Designing a nanobody against a CENP-V/GFA domain-containing protein

The target is a CENP-V/GFA domain-containing protein from Pseudomonadota.

Target sequence: MNMYTGSCLCGGVAFEIDGELEPIQVCHCQQCRKAQGTALVTNIPVETTQLRWVRGEDLLKGYESTPGKQRVFCRECGSPVLSRLESLPGVVRIRAGLLNEALVTRPAFHFYVDSACNWWSIDDDLPQYPAGRS

Starting nanobody, numbered sequentially along the chain and not by an antibody scheme: QVQLVESGGGLVQVGGSLRLSCVVSGSISIKGYLGWYRQAPGKRREMVADIGSFGETNYAGSVKGRFTISRDNAKKTSYLQMNNVKPEDTGVYYCRLLWRPSYWGQGTQVTVSS

The predicted pose of the binder on its target:
Amino acid sequence: MNMYTGSCLCGGVAFEIDGELEPIQVCHCQQCRKAQGTALVTNIPVETTQLRWVRGEDLLKGYESTPGKQRVFCRECGSPVLSRLESLPGVVRIRAGLLNEALVTRPAFHFYVDSACNWWSIDDDLPQYPAGRS
Amino acid sequence: QVQLVESGGGLVQVGGSLRLSCVVSGSISIKGYLGWYRQAPGKRREMVADIGSFGETNYAGSVKGRFTISRDNAKKTSYLQMNNVKPEDTGVYYCRLLWRPSYWGQGTQVTVSS
Repeated sequence: MNMYTGSCLCGGVAFEIDGELEPIQVCHCQQCRKAQGTALVTNIPVETTQLRWVRGEDLLKGYESTPGKQRVFCRECGSPVLSRLESLPGVVRIRAGLLNEALVTRPAFHFYVDSACNWWSIDDDLPQYPAGRS
Repeated sequence: QVQLVESGGGLVQVGGSLRLSCVVSGSISIKGYLGWYRQAPGKRREMVADIGSFGETNYAGSVKGRFTISRDNAKKTSYLQMNNVKPEDTGVYYCRLLWRPSYWGQGTQVTVSS
């Protein structure tokens, strides 16, 4: 039985994930790069039934970056926490970097690679998708 | 240990339909992405379709609108419904559980004849 914990940078937002984690998705889209200030974003899709807010749910703020897509972060420290889509209810995409424990799960694929920055190279043999997954 | 077994391949006429199945066995719950890849003689193995645990799908452009991927998590099974098949769909079709490491099936032959 796996239990994972995570938090934002300031510790004000904290959560637990109960059970096995999905493989990590590696997103290269421009919105992800701008939202996090990074070359890519590593996300773990998590069923909301697996996720429990331990503290600070009231510190979460959402930004609707496109219709039906919310990007959620800690309003106190700015840490990105998750994103969610109206078209996939019951699932959130947690930012993998917030997890405290060593992970068994690993990256599975890269997507939106047509939008990848030119200063960071993919050097693994994982599948690469030019755009989104459907 | 995880094993993937394909079935449902065979001979099909141009314009016909065929349904492939891939059963995943092993001691772990099925997470991640299930996919179908194909390899024609003398060509590289190429992605055909894949589907995530929550039903999100991805298709190669050459099969979009003709093939439909689905999964049944209770049966640990992935399906590829191939409709309106064409001669270029001929090849060995492989099931893949996309994880690290990836797991592959042994393949099932699909031959499209006129």

All structures and outcomes below are predicted by computation, and none has been checked by experiment.

Step 1. The replacement p.Ser53Asp, in the binder's CDR2, is predicted to impair binding relative to the starting design. It exchanges a small, neutral hydroxyl side chain for a negatively charged one. Neither version settles into a reliable position on the target, so no contacts can explain the difference. The starting design remains the parent, meaning the best design so far, on which the next replacement is made.

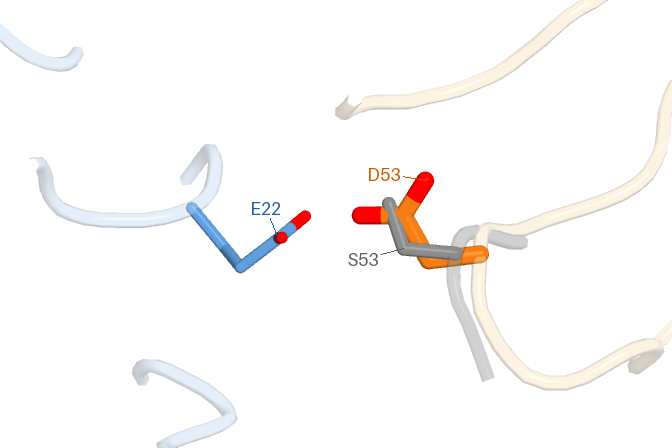
Close-up of p.Ser53Asp with target Glu22, showing the old side chain in gray, the new one in orange and the target in blue. Only one of the repeated predictions is pictured each time, with dashes for its possible hydrogen bonds; some don't hold up in repeat predictions, and the text doesn't count them.

Step 2. With p.Ile51Leu, also in CDR2, predicted affinity falls. The side chain keeps its size and hydrophobic character, but its branch moves one carbon farther from the backbone. The binding geometry is uncertain both before and after, leaving the cause open. Ile51 stays.

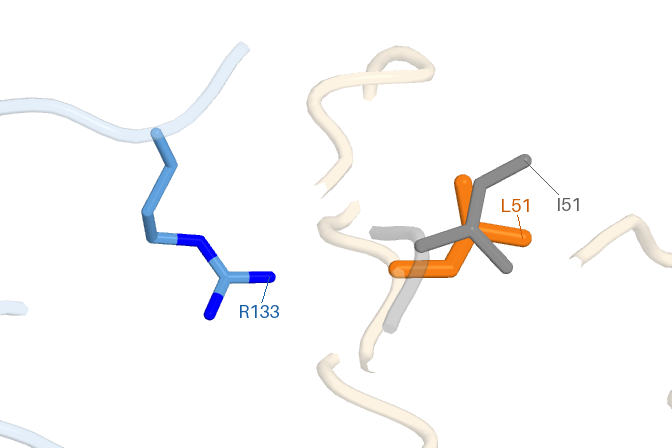
The replacement p.Ile51Leu, shown with target Arg133.

Step 3. In CDR1, p.Tyr33Arg is predicted to be deleterious. An aromatic ring gives way to a long, flexible, positively charged side chain. Again there is no dependable model of the complex, so the loss cannot be traced to a particular interaction. The parent keeps Tyr33.

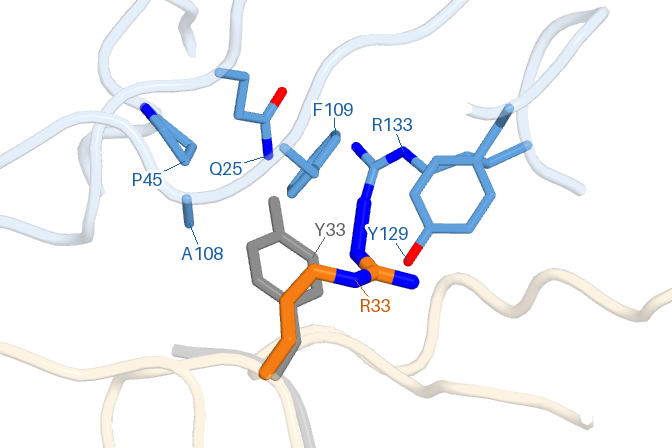
The replacement p.Tyr33Arg among target Gln25, Pro45, Ala108, Phe109, Tyr129 and Arg133.

Step 4. Predicted affinity rises with p.Asn58Tyr in CDR2. The nanobody now adopts a credible binding position, in which its Tyr58 rests against target Tyr129 and Arg133, near the target's C-terminus. Compared with asparagine, tyrosine offers a broad, largely nonpolar surface, which probably suits both the neighboring ring and the hydrocarbon stretch of the arginine. This variant becomes the parent.

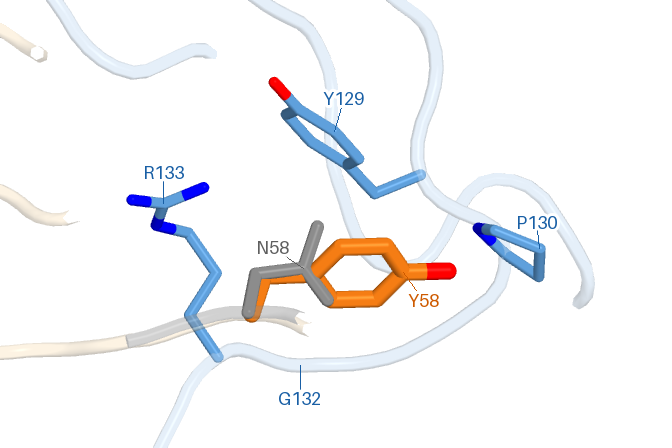
The replacement p.Asn58Tyr beside target Tyr129, Pro130, Gly132 and Arg133.

Step 5. Shortening an acidic CDR2 side chain by p.Glu56Asp is predicted to improve binding. The binder's Glu56 only grazes target Gln25, Arg133 and Ser134, whereas Asp56 forms a salt bridge with Arg133 and a hydrogen bond to it involving the backbone. The charge is unchanged, so the likely advantage is geometric: one less methylene places the carboxylate where it can pair with the arginine. Binder Leu98 loses its contact with target Ala108, but the net change is favorable and Asp56 is carried forward.

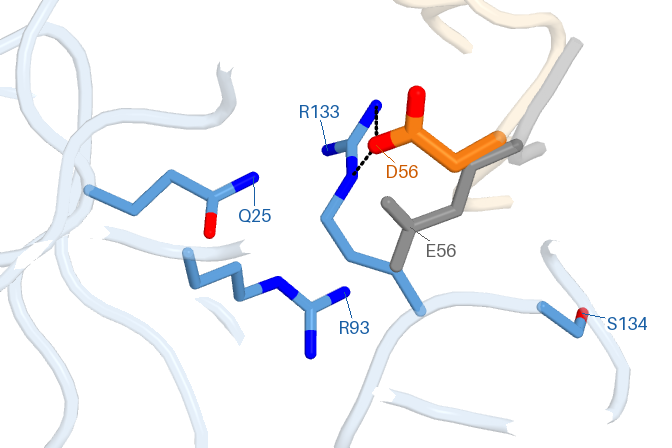
The replacement p.Glu56Asp with target Gln25, Arg93, Arg133 and Ser134.

Step 6. Predicted binding is much weaker with the CDR2 pair p.Asp56Arg + p.Thr57Leu. In the parent, Asp56 holds target Arg133, and Thr57 makes a backbone-to-backbone hydrogen bond with target Ser134. The variant has no reliable placement on the target. Putting a positive charge opposite an arginine is a plausible cause, but leucine could also disturb the local backbone, and the two effects cannot be separated here. Neither replacement is kept.

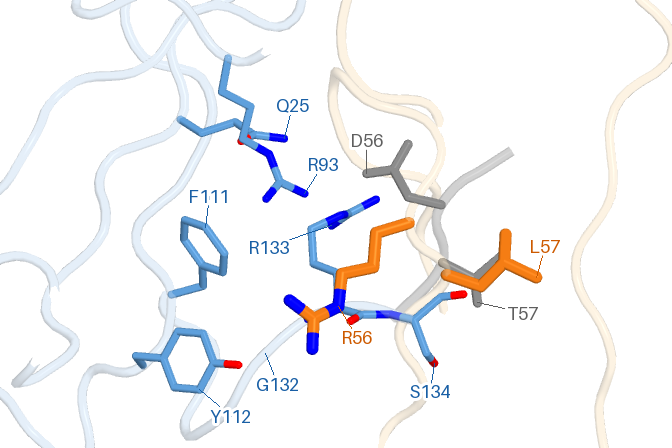
The variant p.Asp56Arg + p.Thr57Leu laid onto the parent's pose, with target residues including Gln25, Arg93, Arg133 and Ser134.

Step 7. The replacement p.Tyr58Glu lowers predicted affinity. In the current parent, Tyr58 lies against target Tyr129, and glutamate keeps that contact, while binder Phe54 gains one with target Leu88. A carboxylate is costly to strip of water, and this one forms no salt bridge in return, even with target Arg133 nearby. The position therefore seems better served by nonpolar surface than by negative charge. Tyr58 stays in the parent.

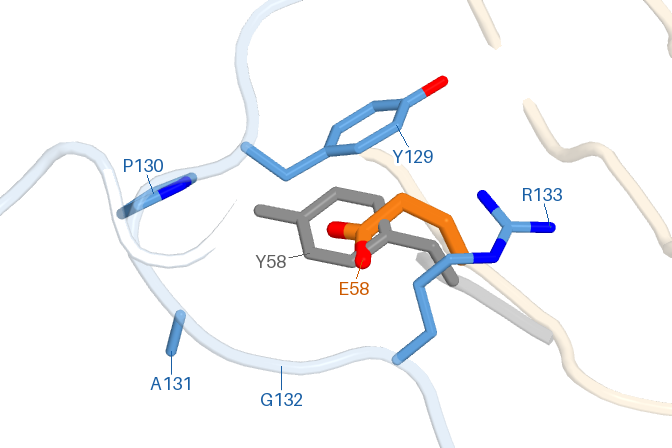
The replacement p.Tyr58Glu beside the target segment from Tyr129 to Arg133.

Step 8. For p.Phe54Gly in CDR2, predicted affinity falls sharply. The parent's phenyl ring covers a target patch made of Glu22, Pro45, Glu47 and Val91, where proline, valine and the methylene groups of the glutamates can all supply nonpolar surface. With glycine, the complex can no longer be modelled with confidence. Loss of the ring probably removes an anchor, and glycine may also loosen the loop. Phe54 is retained.

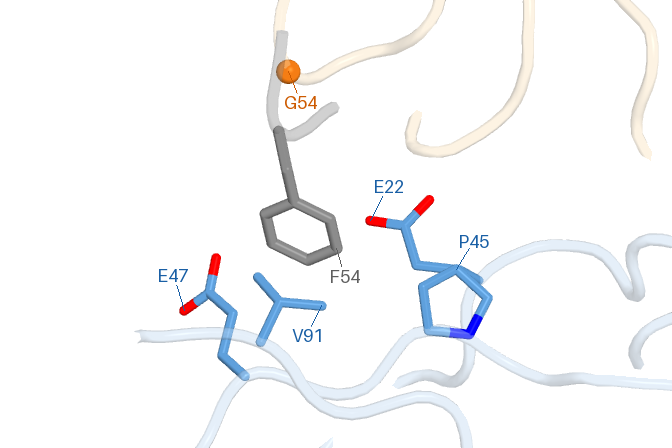
The replacement p.Phe54Gly at target Glu22, Pro45, Glu47 and Val91.

Step 9. The CDR1 replacement p.Lys31His is predicted to be deleterious. Binder Lys31 lies along target Glu20 and Glu22 and forms a salt bridge with the latter. Histidine still touches Glu22 and hydrogen-bonds to it, but the salt bridge and the Glu20 contact disappear. Being shorter and mostly uncharged at neutral pH, histidine is probably a poorer match for this acidic edge. Renewed contact between binder Leu98 and target Ala108 does not compensate, and Lys31 remains.

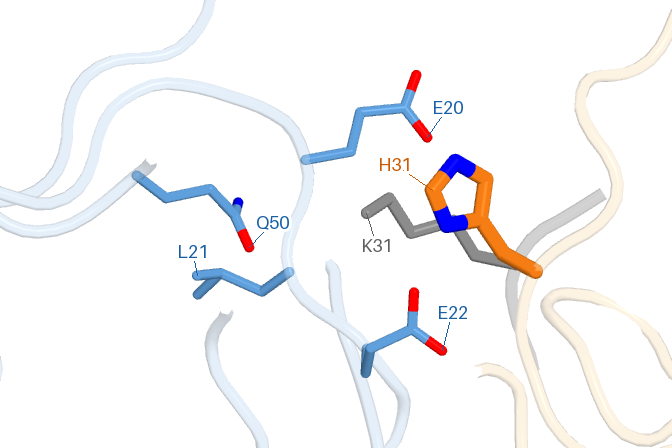
The replacement p.Lys31His with target Glu20, Leu21, Glu22 and Gln50.

Step 10. Predicted binding is stronger with p.Tyr58Ile. Isoleucine touches target Tyr129 just as tyrosine does, and a hydrogen bond from binder Asp50 to that same target residue is lost. The contacts alone thus do not explain the gain. Evidently position 58 does not need an aromatic ring, and a compact hydrophobic side chain may fit more comfortably. Ile58 enters the parent.

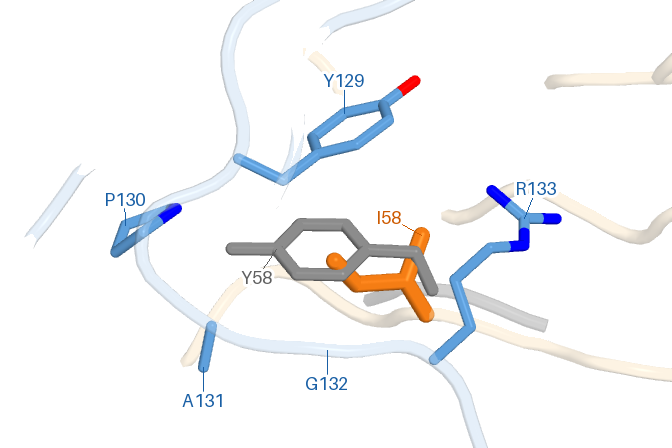
The replacement p.Tyr58Ile next to target Tyr129, Pro130, Ala131, Gly132 and Arg133.

Step 11. The replacement p.Thr57Tyr is predicted to be neutral. The backbone hydrogen bond between binder position 57 and target Ser134 survives, and the new ring adds contact with that serine, while binder Asp56 loses some packing against target Arg133. An interaction made by the main chain can tolerate quite different side chains, which may be why so little changes. With no clear advantage to tyrosine, the parent keeps Thr57.

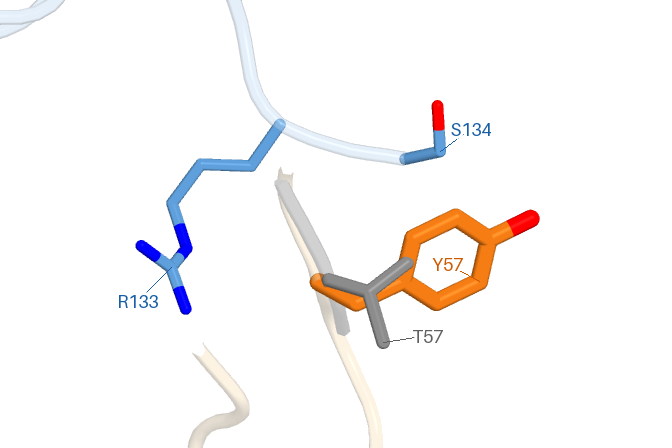
The replacement p.Thr57Tyr with target Arg133 and Ser134.

Step 12. In CDR3, p.Leu98Tyr is predicted to impair binding. Binder Leu98 touches target Pro127, whereas tyrosine lies against target Pro23, Pro107 and Ala108 and hydrogen-bonds to the backbone of Pro107. Elsewhere, binder Ile58 gains contact with target Arg133, and binder Ser29 loses its hydrogen bond to target Glu20. The new contacts look attractive and do not readily account for the decline, though the larger ring may be awkward to accommodate in this loop. Leu98 stays in the parent.

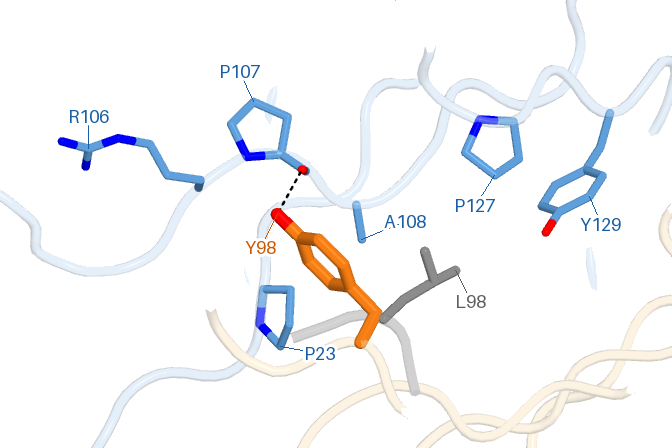
The replacement p.Leu98Tyr among target Pro23, Arg106, Pro107, Ala108, Pro127 and Tyr129.

Step 13. Trimming a side chain by p.Ile58Val is predicted to be beneficial. Although valine is one carbon smaller, it contacts target Arg133 as well as Tyr129, which suggests that it lets the two surfaces sit more snugly. In CDR3, binder Arg100 gives up a salt bridge with target Glu20 and comes to rest against target Arg106, so the effect may not be entirely local. The Val58 variant is the new parent.

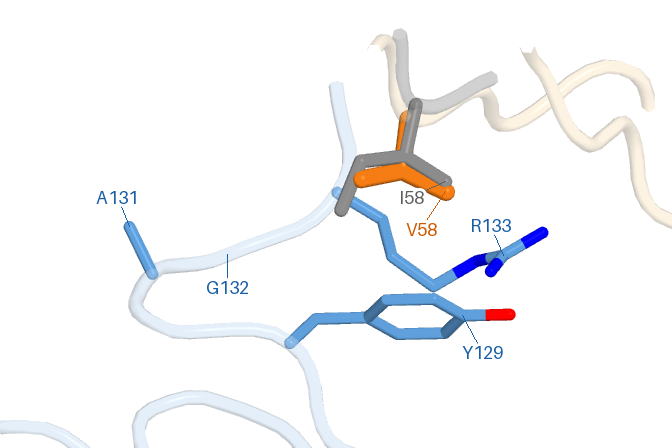
The replacement p.Ile58Val with target Tyr129, Ala131, Gly132 and Arg133.

Step 14. Predicted affinity drops steeply with p.Val58Asn, which restores the starting residue. Asparagine still meets target Tyr129 but loses contact with target Arg133, and the return of the hydrogen bond from binder Asp50 to target Tyr129 does not make up for it. Valine and asparagine are similar in size, so smallness alone is not enough. Together with the glutamate result, this points to a preference for nonpolar surface at position 58. Val58 is kept.

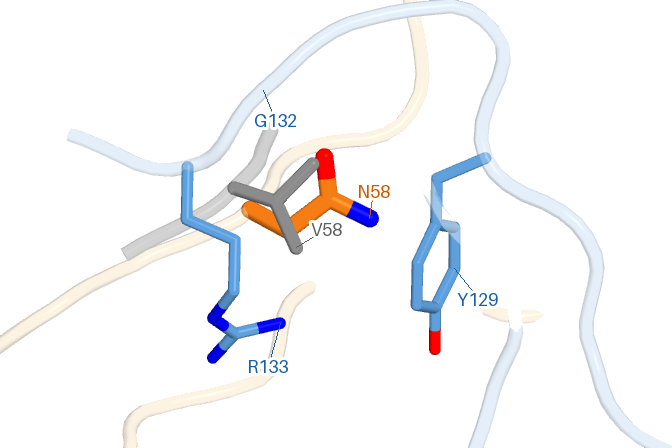
The replacement p.Val58Asn with target Tyr129, Gly132 and Arg133.

Step 15. The CDR3 pair p.Leu98Tyr + p.Arg100Pro is predicted to improve binding. Tyr98 again trades target Pro127 for Pro23, Pro107 and Ala108, with a hydrogen bond to the Pro107 backbone. The parent's Arg100 touches target Val104 and Arg106 and hydrogen-bonds to the Val104 backbone, while Pro100 sits against target Pro23 and Arg106. Between the two replacements, binder Trp99 gains contact with target Leu21 and Glu22. In CDR1, binder Ser29 loses its hydrogen bond to target Glu20, and binder Lys31 loses its Glu20 contact and its salt bridge with target Glu22. Proline may stiffen the loop in a shape that suits both aromatic residues, and it removes a positive charge beside target Arg106. However, Pro100 is not tested alone, and Tyr98 alone is unfavorable in an earlier parent, so the credit belongs to the pair. Both are carried forward.

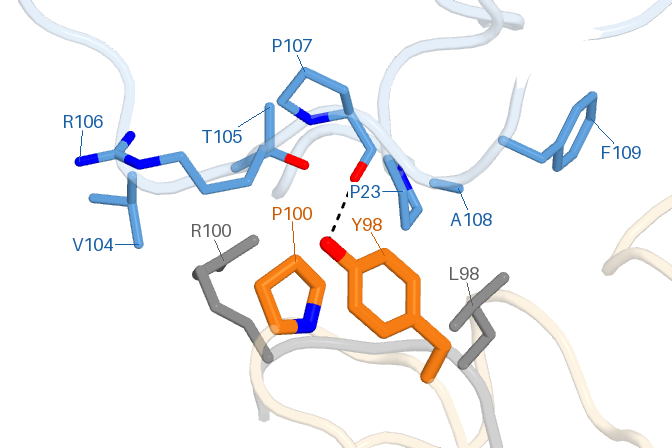
The replacements p.Leu98Tyr + p.Arg100Pro with target Pro23 and the target segment from Val104 to Phe109.

Step 16. With p.Tyr33His in CDR1, predicted binding is much weaker. Binder Tyr33 is centrally placed, touching target Pro23, Ala108, Phe109 and Arg133 while hydrogen-bonding to target Gln25. Histidine keeps Pro23 and Phe109 and makes a hydrogen bond to Arg133, but loses Ala108 and the bond to Gln25. Binder Ser29 and Lys31 recover their interactions with the target's acidic edge, while binder Trp99 loses target Glu22. The smaller, more polar ring probably cannot fill the site or match tyrosine's reach. Tyr33 remains.

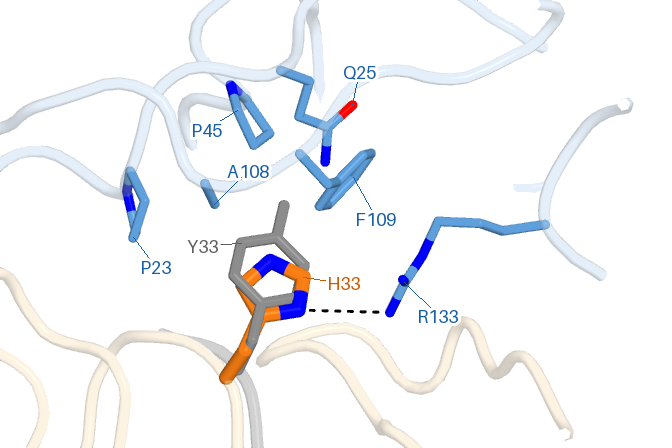
The replacement p.Tyr33His among target Pro23, Gln25, Pro45, Ala108, Phe109 and Arg133.

The best design overall is the one from step 15, carrying p.Glu56Asp + p.Asn58Val + p.Leu98Tyr + p.Arg100Pro. Its predicted binding is far stronger than that of the starting nanobody, and its interface is modelled with confidence.

Final sequence: QVQLVESGGGLVQVGGSLRLSCVVSGSISIKGYLGWYRQAPGKRREMVADIGSFGDTVYAGSVKGRFTISRDNAKKTSYLQMNNVKPEDTGVYYCRLYWPPSYWGQGTQVTVSS

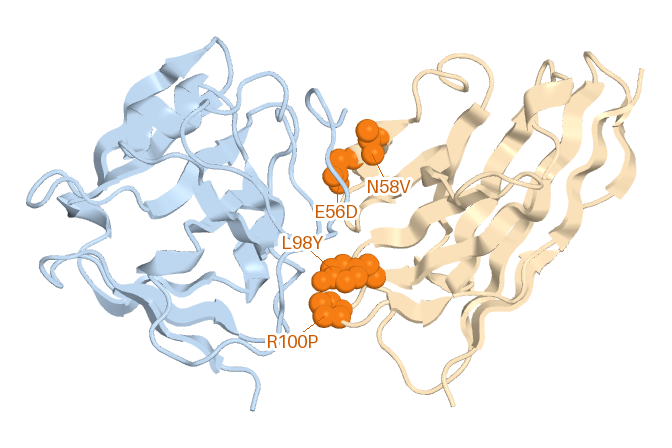
The whole final complex, with the target in pale blue, the binder in pale orange and the side chains that differ from the start as orange spheres.

Against this target, the predictions favor a binder that grips the C-terminal stretch while covering the neighboring surface with rings. Target Arg133 is best met by acidic partners, here binder Asp50 and Asp56, with aspartate preferred to glutamate at 56. Position 57 bonds to target Ser134 through its backbone and accepts threonine or tyrosine. Position 58 favors a compact hydrophobic residue against target Tyr129 and Arg133, with valine ahead of isoleucine and isoleucine ahead of tyrosine. Framework Met47 of the binder also leans on target Tyr129.

The aromatic anchors appear to be binder Tyr33, which spans target Pro23, Gln25, Ala108, Phe109 and Arg133, and binder Phe54, over target Pro45, Val91 and the adjacent glutamates. Binder Ser53 and the backbone of Gly32 hydrogen-bond to target Glu22. In CDR3, the models favor Tyr98 together with Pro100, flanking Trp99, to cover target residues 20 to 23 and 106 to 108.

The predictions argue against shrinking either anchor, placing asparagine or glutamate at 58, combining Arg56 with Leu57, or introducing Tyr98 on its own. They also disfavor Arg33, Leu51, Asp53 and His31, although each is examined only in an earlier design and the first three lack a dependable structure.